# Fitting a minibinder to the helical face of a TetR/AcrR regulator

The target was a TetR/AcrR family transcriptional regulator from Streptosporangiaceae, possibly a single domain of it. The site was a mostly helical surface near its C-terminus, with aromatic, aliphatic and charged side chains.

Target sequence: MEQLVEVAVRLVLEDMLPDELPMLAAEALARGVDSPALRELAGLFSHEVRESRDLFHQAMEELGSPVPDVEEARPRMMAVVARRALRGEMSLPSAAHGVYWQSCYISTSRPSRTEIMMAFLSLQTAWEDHPEKRAQIEEHIRAAMRRLLEELEGPARTP

Starting binder, 89 residues: MSKEEDVERFVSILDAILSANPGKKGARNYVRLFYFFVLKNPETSEKEILKAKYYGVEFLLENYGDSLDPESLRTLKSLFEEIDKELHQ

Predicted starting complex, target first:
Amino acid sequence: MEQLVEVAVRLVLEDMLPDELPMLAAEALARGVDSPALRELAGLFSHEVRESRDLFHQAMEELGSPVPDVEEARPRMMAVVARRALRGEMSLPSAAHGVYWQSCYISTSRPSRTEIMMAFLSLQTAWEDHPEKRAQIEEHIRAAMRRLLEELEGPARTP
Amino acid sequence: MSKEEDVERFVSILDAILSANPGKKGARNYVRLFYFFVLKNPETSEKEILKAKYYGVEFLLENYGDSLDPESLRTLKSLFEEIDKELHQ
């Protein structure tokens, strides 16, 4: 289920193509995630991209996790990137750049937008120029990613 | 002065400093990425731009200040004081 939520975010932000959706649906079914639209999606050919997109949206509704709009997807993408970095699934400087990139597009009404941008841009910049300090800078990136997740997914909803 | 002219002036000052102090590839990328951040979202407010300038110059002083020539360091410190006054008035 977590993987399908991540797919929804990537699809909305055009970070993936819908030709991957039938295989991802089949993989989700194999893990026990099931809905009528998800079963139909798994049966499509990869070139059936419009139908795949429509069925994916319907499957996510049936699973109780509607596909977010763009504005909702951007902070979720920051959280996706932060988690991948902390799991060792992305290089830390690439993950810092990814968070910076989303901060360029996030709503200007969100608190801490500029602080998020500057934190990750600064860490990426320092990592590039100070190879002798990379281990220390990478620990700072991890700490910043943990703080980012707290801000985005805090216990209630937080500010 | 327009928002774009203000940002162009700021970037021009930093570009001059970095041209006088070669070998700081990441700092030069900061300048380019700061420029993108400001221009990519036209709703970015003058206050957000001022905060981004403030944090950016603070970062440059803390991480590169000891490796700048004395004139560049004076220019950067003077710029920081100007931004700090503007941000906190």

No experiments were involved; all structures and binding effects were computed predictions. Each trial applied one or more swaps to the reference, the best design up to that point. Below, residues numbered under 90 are the binder's and higher numbers are the target's.

## Helix 2 and its neighbours

Trial 1 made the swap G26->S near the start of binder helix 2, where glycine formed a backbone hydrogen bond to target D129. Predicted binding trailed that of the reference. No reliable bound structure emerged, leaving the cause unclear.

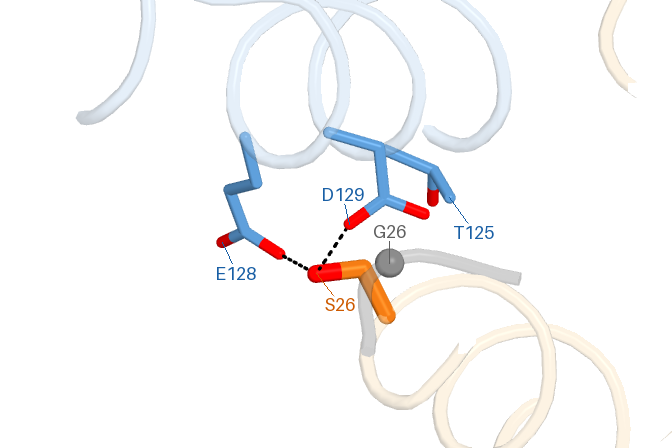
G26->S beside target T125, E128 and D129, with the old side chain gray, the new one orange and target residues blue. The close-ups each come from a single predicted structure, whose polar contacts are dashed; a bond that most other predictions lack is treated as absent in the text.

Trial 2 combined G26->Y, K40->F and F59->L. Besides the G26 bond to D129, K40 had rested on target Y105, and F59, in helix 3, on S122, T125 and A126. Predicted binding fell sharply. The complex could not be modelled with confidence, and no one swap could be blamed.

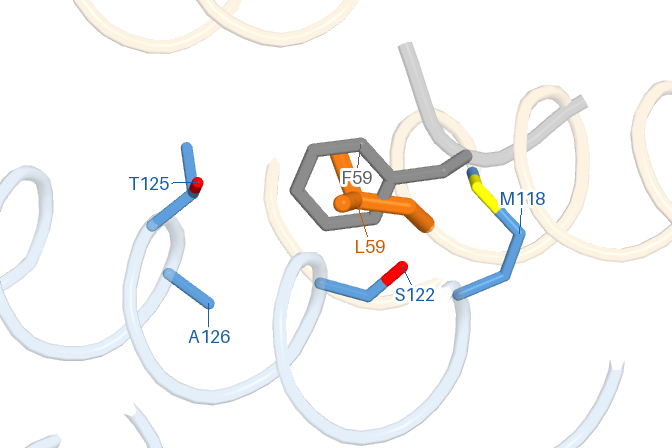
F59->L with target M118, S122, T125 and A126.

Trial 3 introduced F36->K at a helix 2 position with no lasting target contact. It produced no net change in predicted binding. Lysine found no steady partner either, which probably explained the tolerance.

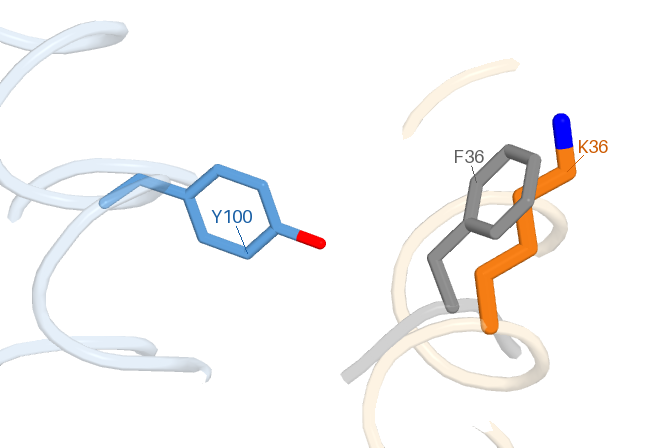
F36->K near target Y100.

Trial 4 evaluated F34->V, another helix 2 residue without a steady partner. The prediction was favorable, and the variant became the reference. V34 packed against target M118, binder V38 reached M117, and Y30 gained packing and a hydrogen bond with S122, although residues 25 to 27 lost their backbone bonds to D129. The smaller hydrophobic side chain may have let the helix settle against the two methionines.

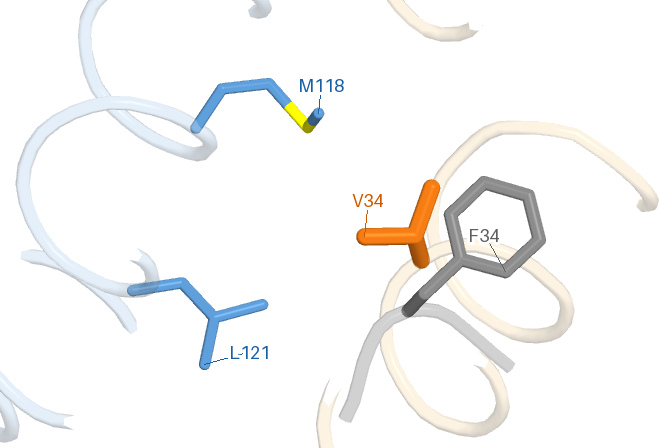
F34->V with target M118 and L121.

## The face around target M118 and L121

Trial 5 combined Y30->S, T44->W and G56->V. Y30 had covered target L121, S122 and T125 and hydrogen-bonded to S122; loop residue T44 grazed R113, and G56, in helix 3, grazed M118. Predicted binding fell far behind the reference, with no dependable binding mode. Removing the ring or adding bulk at either other position could have been responsible.

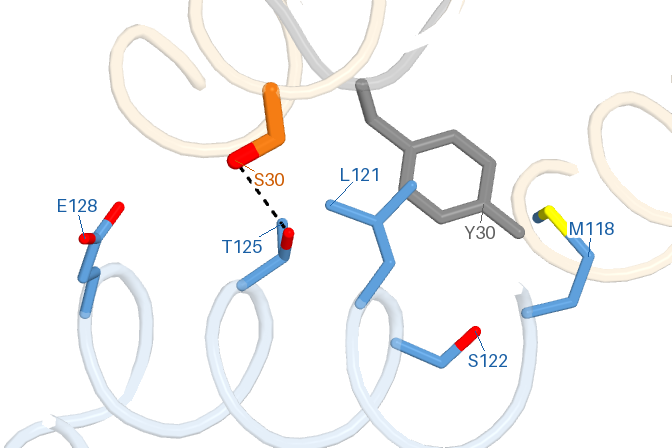
Y30->S with target M118, L121, S122, T125 and E128.

Trial 6 made L33->W, F37->M and Y64->F. L33 had packed against target L121, and Y64 had hydrogen-bonded to D129. F37 lay on W101, C104 and Y105, its backbone bonded to R113. Predicted binding was greatly reduced, and the binder could not be placed reliably. Crowding at 33 and loss of the Y64 hydroxyl were plausible but unseparated causes.

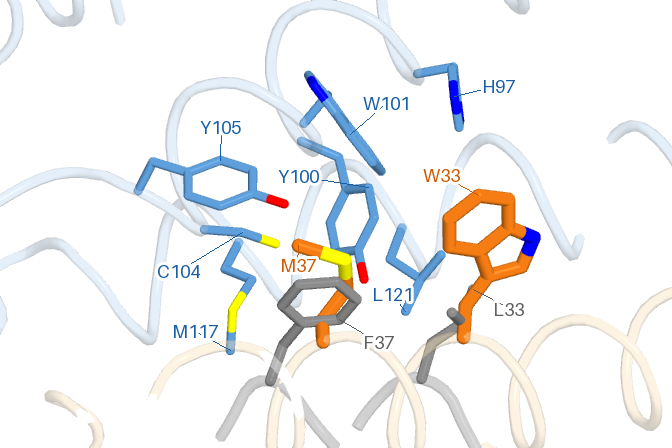
F37->M and L33->W with target H97, Y100, W101, C104, Y105, M117 and L121.

Trial 7 introduced L33->K alone, replacing the leucine against target L121. It produced a loss in predicted binding. Lysine packed on Y100 and L121 and hydrogen-bonded to H97, Q124 and, through backbone, Y100. However, the V34 and V38 contacts with the methionines disappeared, as did the Y30 bond to S122. The new bonds apparently did not repay the lost packing and the cost of a charge in hydrophobic surroundings.

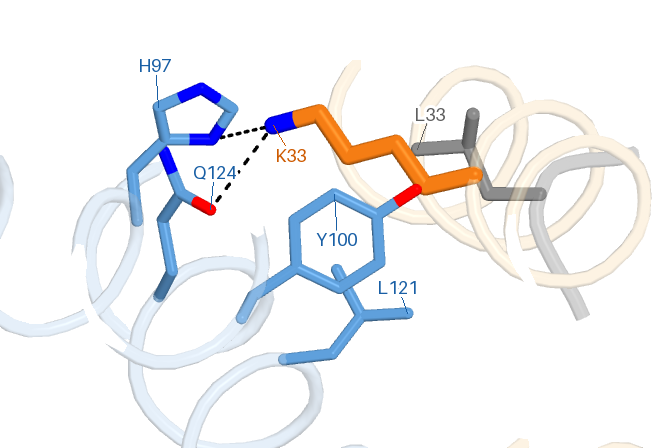
L33->K with target H97, Y100, L121 and Q124.

Trial 8 evaluated G26->Q, A27->Y and F37->V. G26 had brushed target T125 and D129, A27 had brushed D129, and F37 held its contacts with W101, C104, Y105 and R113. The prediction was strongly unfavorable, with no trustworthy complex. Two enlarged residues may have crowded D129, though the F37 swap could also have contributed.

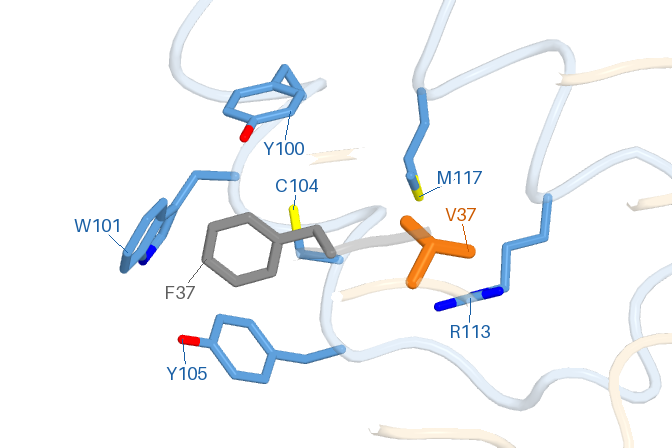
F37->V with target Y100, W101, C104, Y105, R113 and M117.

Trial 9 made L33->Y, again at the contact with target L121. Predicted binding trailed the reference by a wide margin. Tyrosine packed against both Y100 and L121, while binder E43 lost a backbone bond to T108. The contacts hardly explained so large a drop; a rigid ring may have fitted less well than leucine.

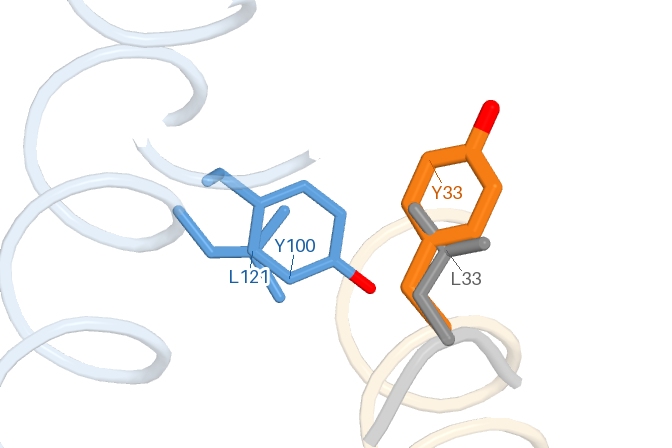
L33->Y with target Y100 and L121.

## The target's Y105 patch and the adjoining methionines

Trial 10 made F37->Y, adding a hydroxyl to the ring that lay on target W101, C104 and Y105. Predicted binding was essentially unchanged. Tyrosine kept C104, Y105 and the backbone bond to R113 and added a hydrogen bond to Y105, but the W101 contact and the E43 bond to T108 were lost. Gains and losses probably cancelled.

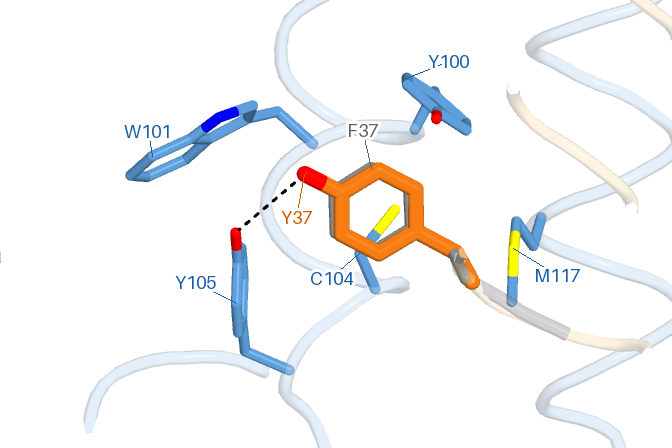
F37->Y with target Y100, W101, C104, Y105 and M117.

Trial 11 introduced G56->A where helix 3 skimmed target M118. It produced a gain in predicted binding and was carried forward. Alanine also touched M118 only lightly, and Y30 lost its T125 contact, so the contacts did not explain the gain. Alanine favors helix formation more than glycine does and may have steadied helix 3.

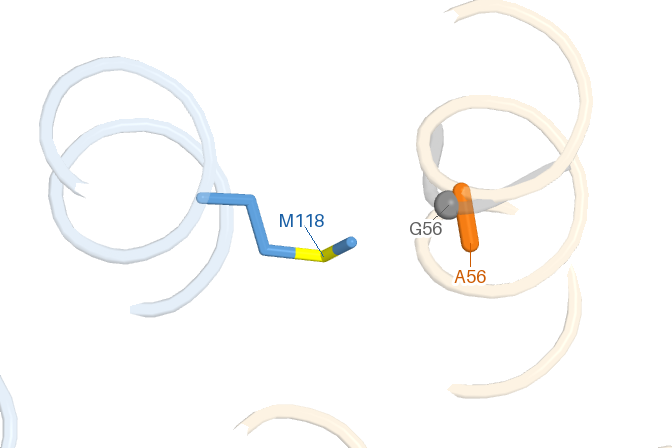
G56->A near target M118.

Trial 12 evaluated F37->G, E43->D and T44->I. In this reference F37 packed on target C104, Y105 and M117, loop residue E43 packed on and hydrogen-bonded to T108, and T44 had no steady contact. The prediction was favorable, and all three swaps were kept. G37 made a backbone bond to R113, D43 grazed T108, and I44 grazed both. Binder F36 now reached W101, L33 gained a backbone bond to Y100, and Y30 regained T125, while V38 left M117. Removing the ring may have let helix 2 reseat, but no swap could be credited individually.

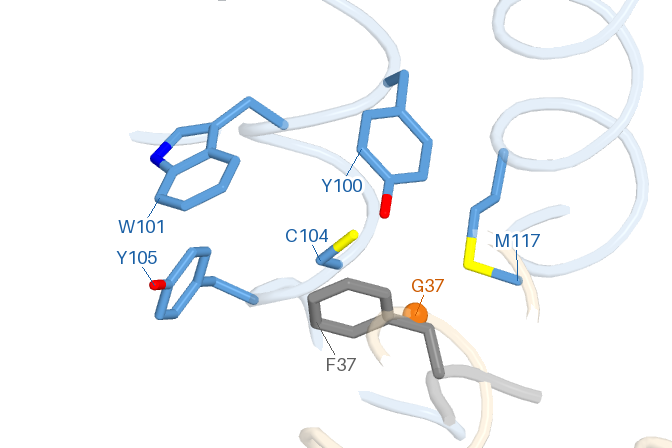
F37->G with target Y100, W101, C104, Y105 and M117.

## Along helix 2, between target D129 and T108

Trial 13 combined G26->S, L33->K and F36->H. G26 had lightly touched target T125 and D129, L33 had engaged Y100 and L121, and F36 lay against W101 and C104. Predicted binding trailed that of the reference. S26 hydrogen-bonded to D129, but K33 kept only L121 and H36 had no steady partner. Binder G37 lost R113, and K40 lost C104 and Y105. Two polar replacements probably loosened this hydrophobic patch, consistent with the earlier result for L33->K.

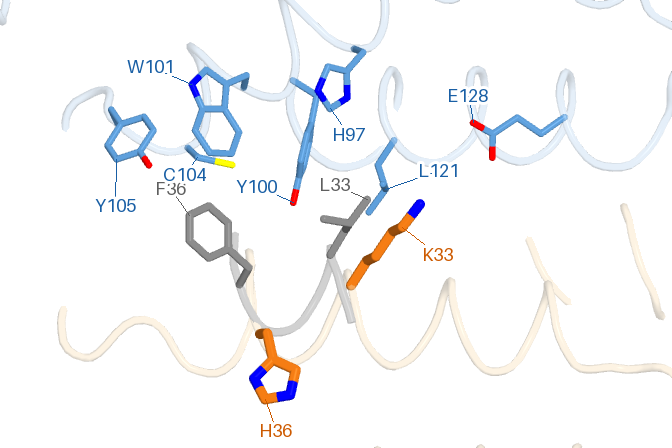
L33->K and F36->H with target H97, Y100, W101, C104, Y105, L121 and E128.

Trial 14 made Y30->F, removing the hydroxyl from a residue that covered target L121, S122 and T125 and hydrogen-bonded to S122. Predicted binding stayed about level. Phenylalanine lost the bond but kept the packing and added M118, which binder A52 no longer contacted. The ring seemed to matter more than its hydroxyl.

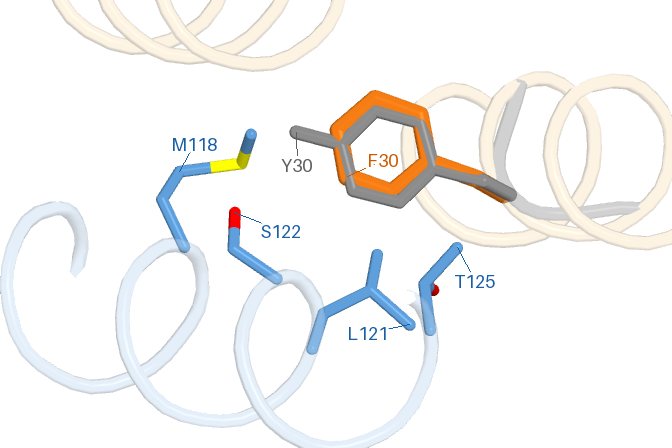
Y30->F with target M118, L121, S122 and T125.

Trial 15 introduced A27->L, F36->K and D43->P. A27 had a backbone bond to target D129, F36 packed on W101 and C104, and D43 brushed T108. The swaps produced a loss in predicted binding. L27 kept its bond and P43 gained a backbone bond to T108, but K36 had no steady contact. The G37 bond to R113 and the salt bridge from binder K51 to target E115 also vanished. F36->K, neutral in trial 3, may have become costly once the ring had partners, although it was not isolated here.

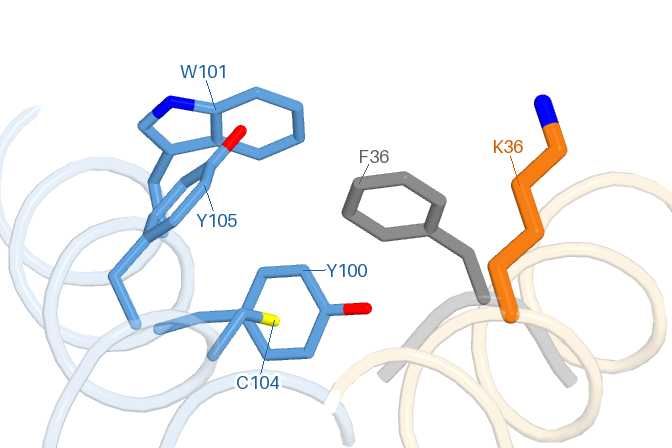
F36->K with target Y100, W101, C104 and Y105.

Trial 16 evaluated G26->S alone, where glycine only skirted target T125 and D129. The prediction was neutral, and the reference stayed. Serine hydrogen-bonded to D129, perhaps gaining little because that edge was exposed to water. The contrast with trial 1 suggested that this swap's effect depended on the rest of the binder.

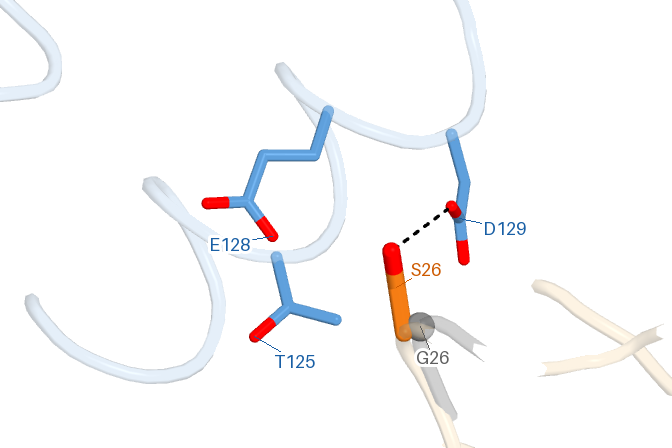
G26->S with target T125, E128 and D129.

## The assembled interface

The best design came from trial 12 and carried F34->V, F37->G, E43->D, T44->I and G56->A. Its interface was modelled with confidence, and it was predicted to bind far better than the starting binder.

Final sequence: MSKEEDVERFVSILDAILSANPGKKGARNYVRLVYFGVLKNPDISEKEILKAKYYAVEFLLENYGDSLDPESLRTLKSLFEEIDKELHQ

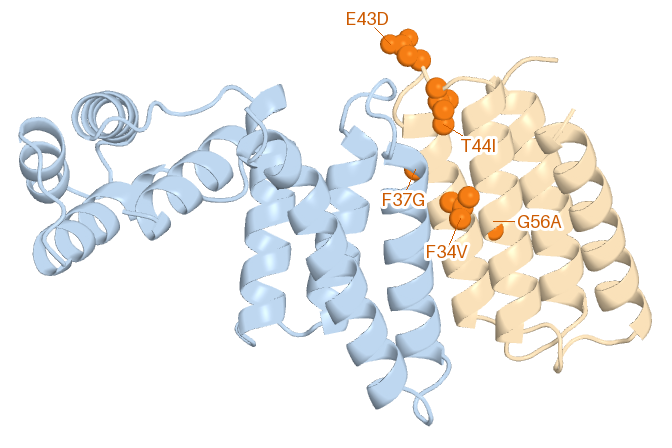
The final complex, with the target pale blue, the binder pale orange and side chains that differ from the start as orange spheres.

The predictions favored a hydrophobic strip along binder helix 2: tyrosine or phenylalanine at 30 over target L121, S122 and T125, leucine at 33 against Y100 and L121, and a compact valine at 34 on M118. Position 37 did not need a ring. With glycine there, alongside D43 and I44, F36 covered W101 and C104.

In helix 3, alanine was preferred to glycine at 56, while Y55 covered target M118 and F59 covered S122, T125 and A126. Polar contacts lined the edges, including K51 with target E115, and Y64 and the A27 backbone with D129. These contacts recurred in the models but were not tested one at a time.

The predictions argued against lysine or tyrosine at 33 and, less firmly because other swaps came with them, against polar residues at 36 once it was packed and bulky ones at 26. An added hydrogen bond was not by itself enough to improve predicted binding.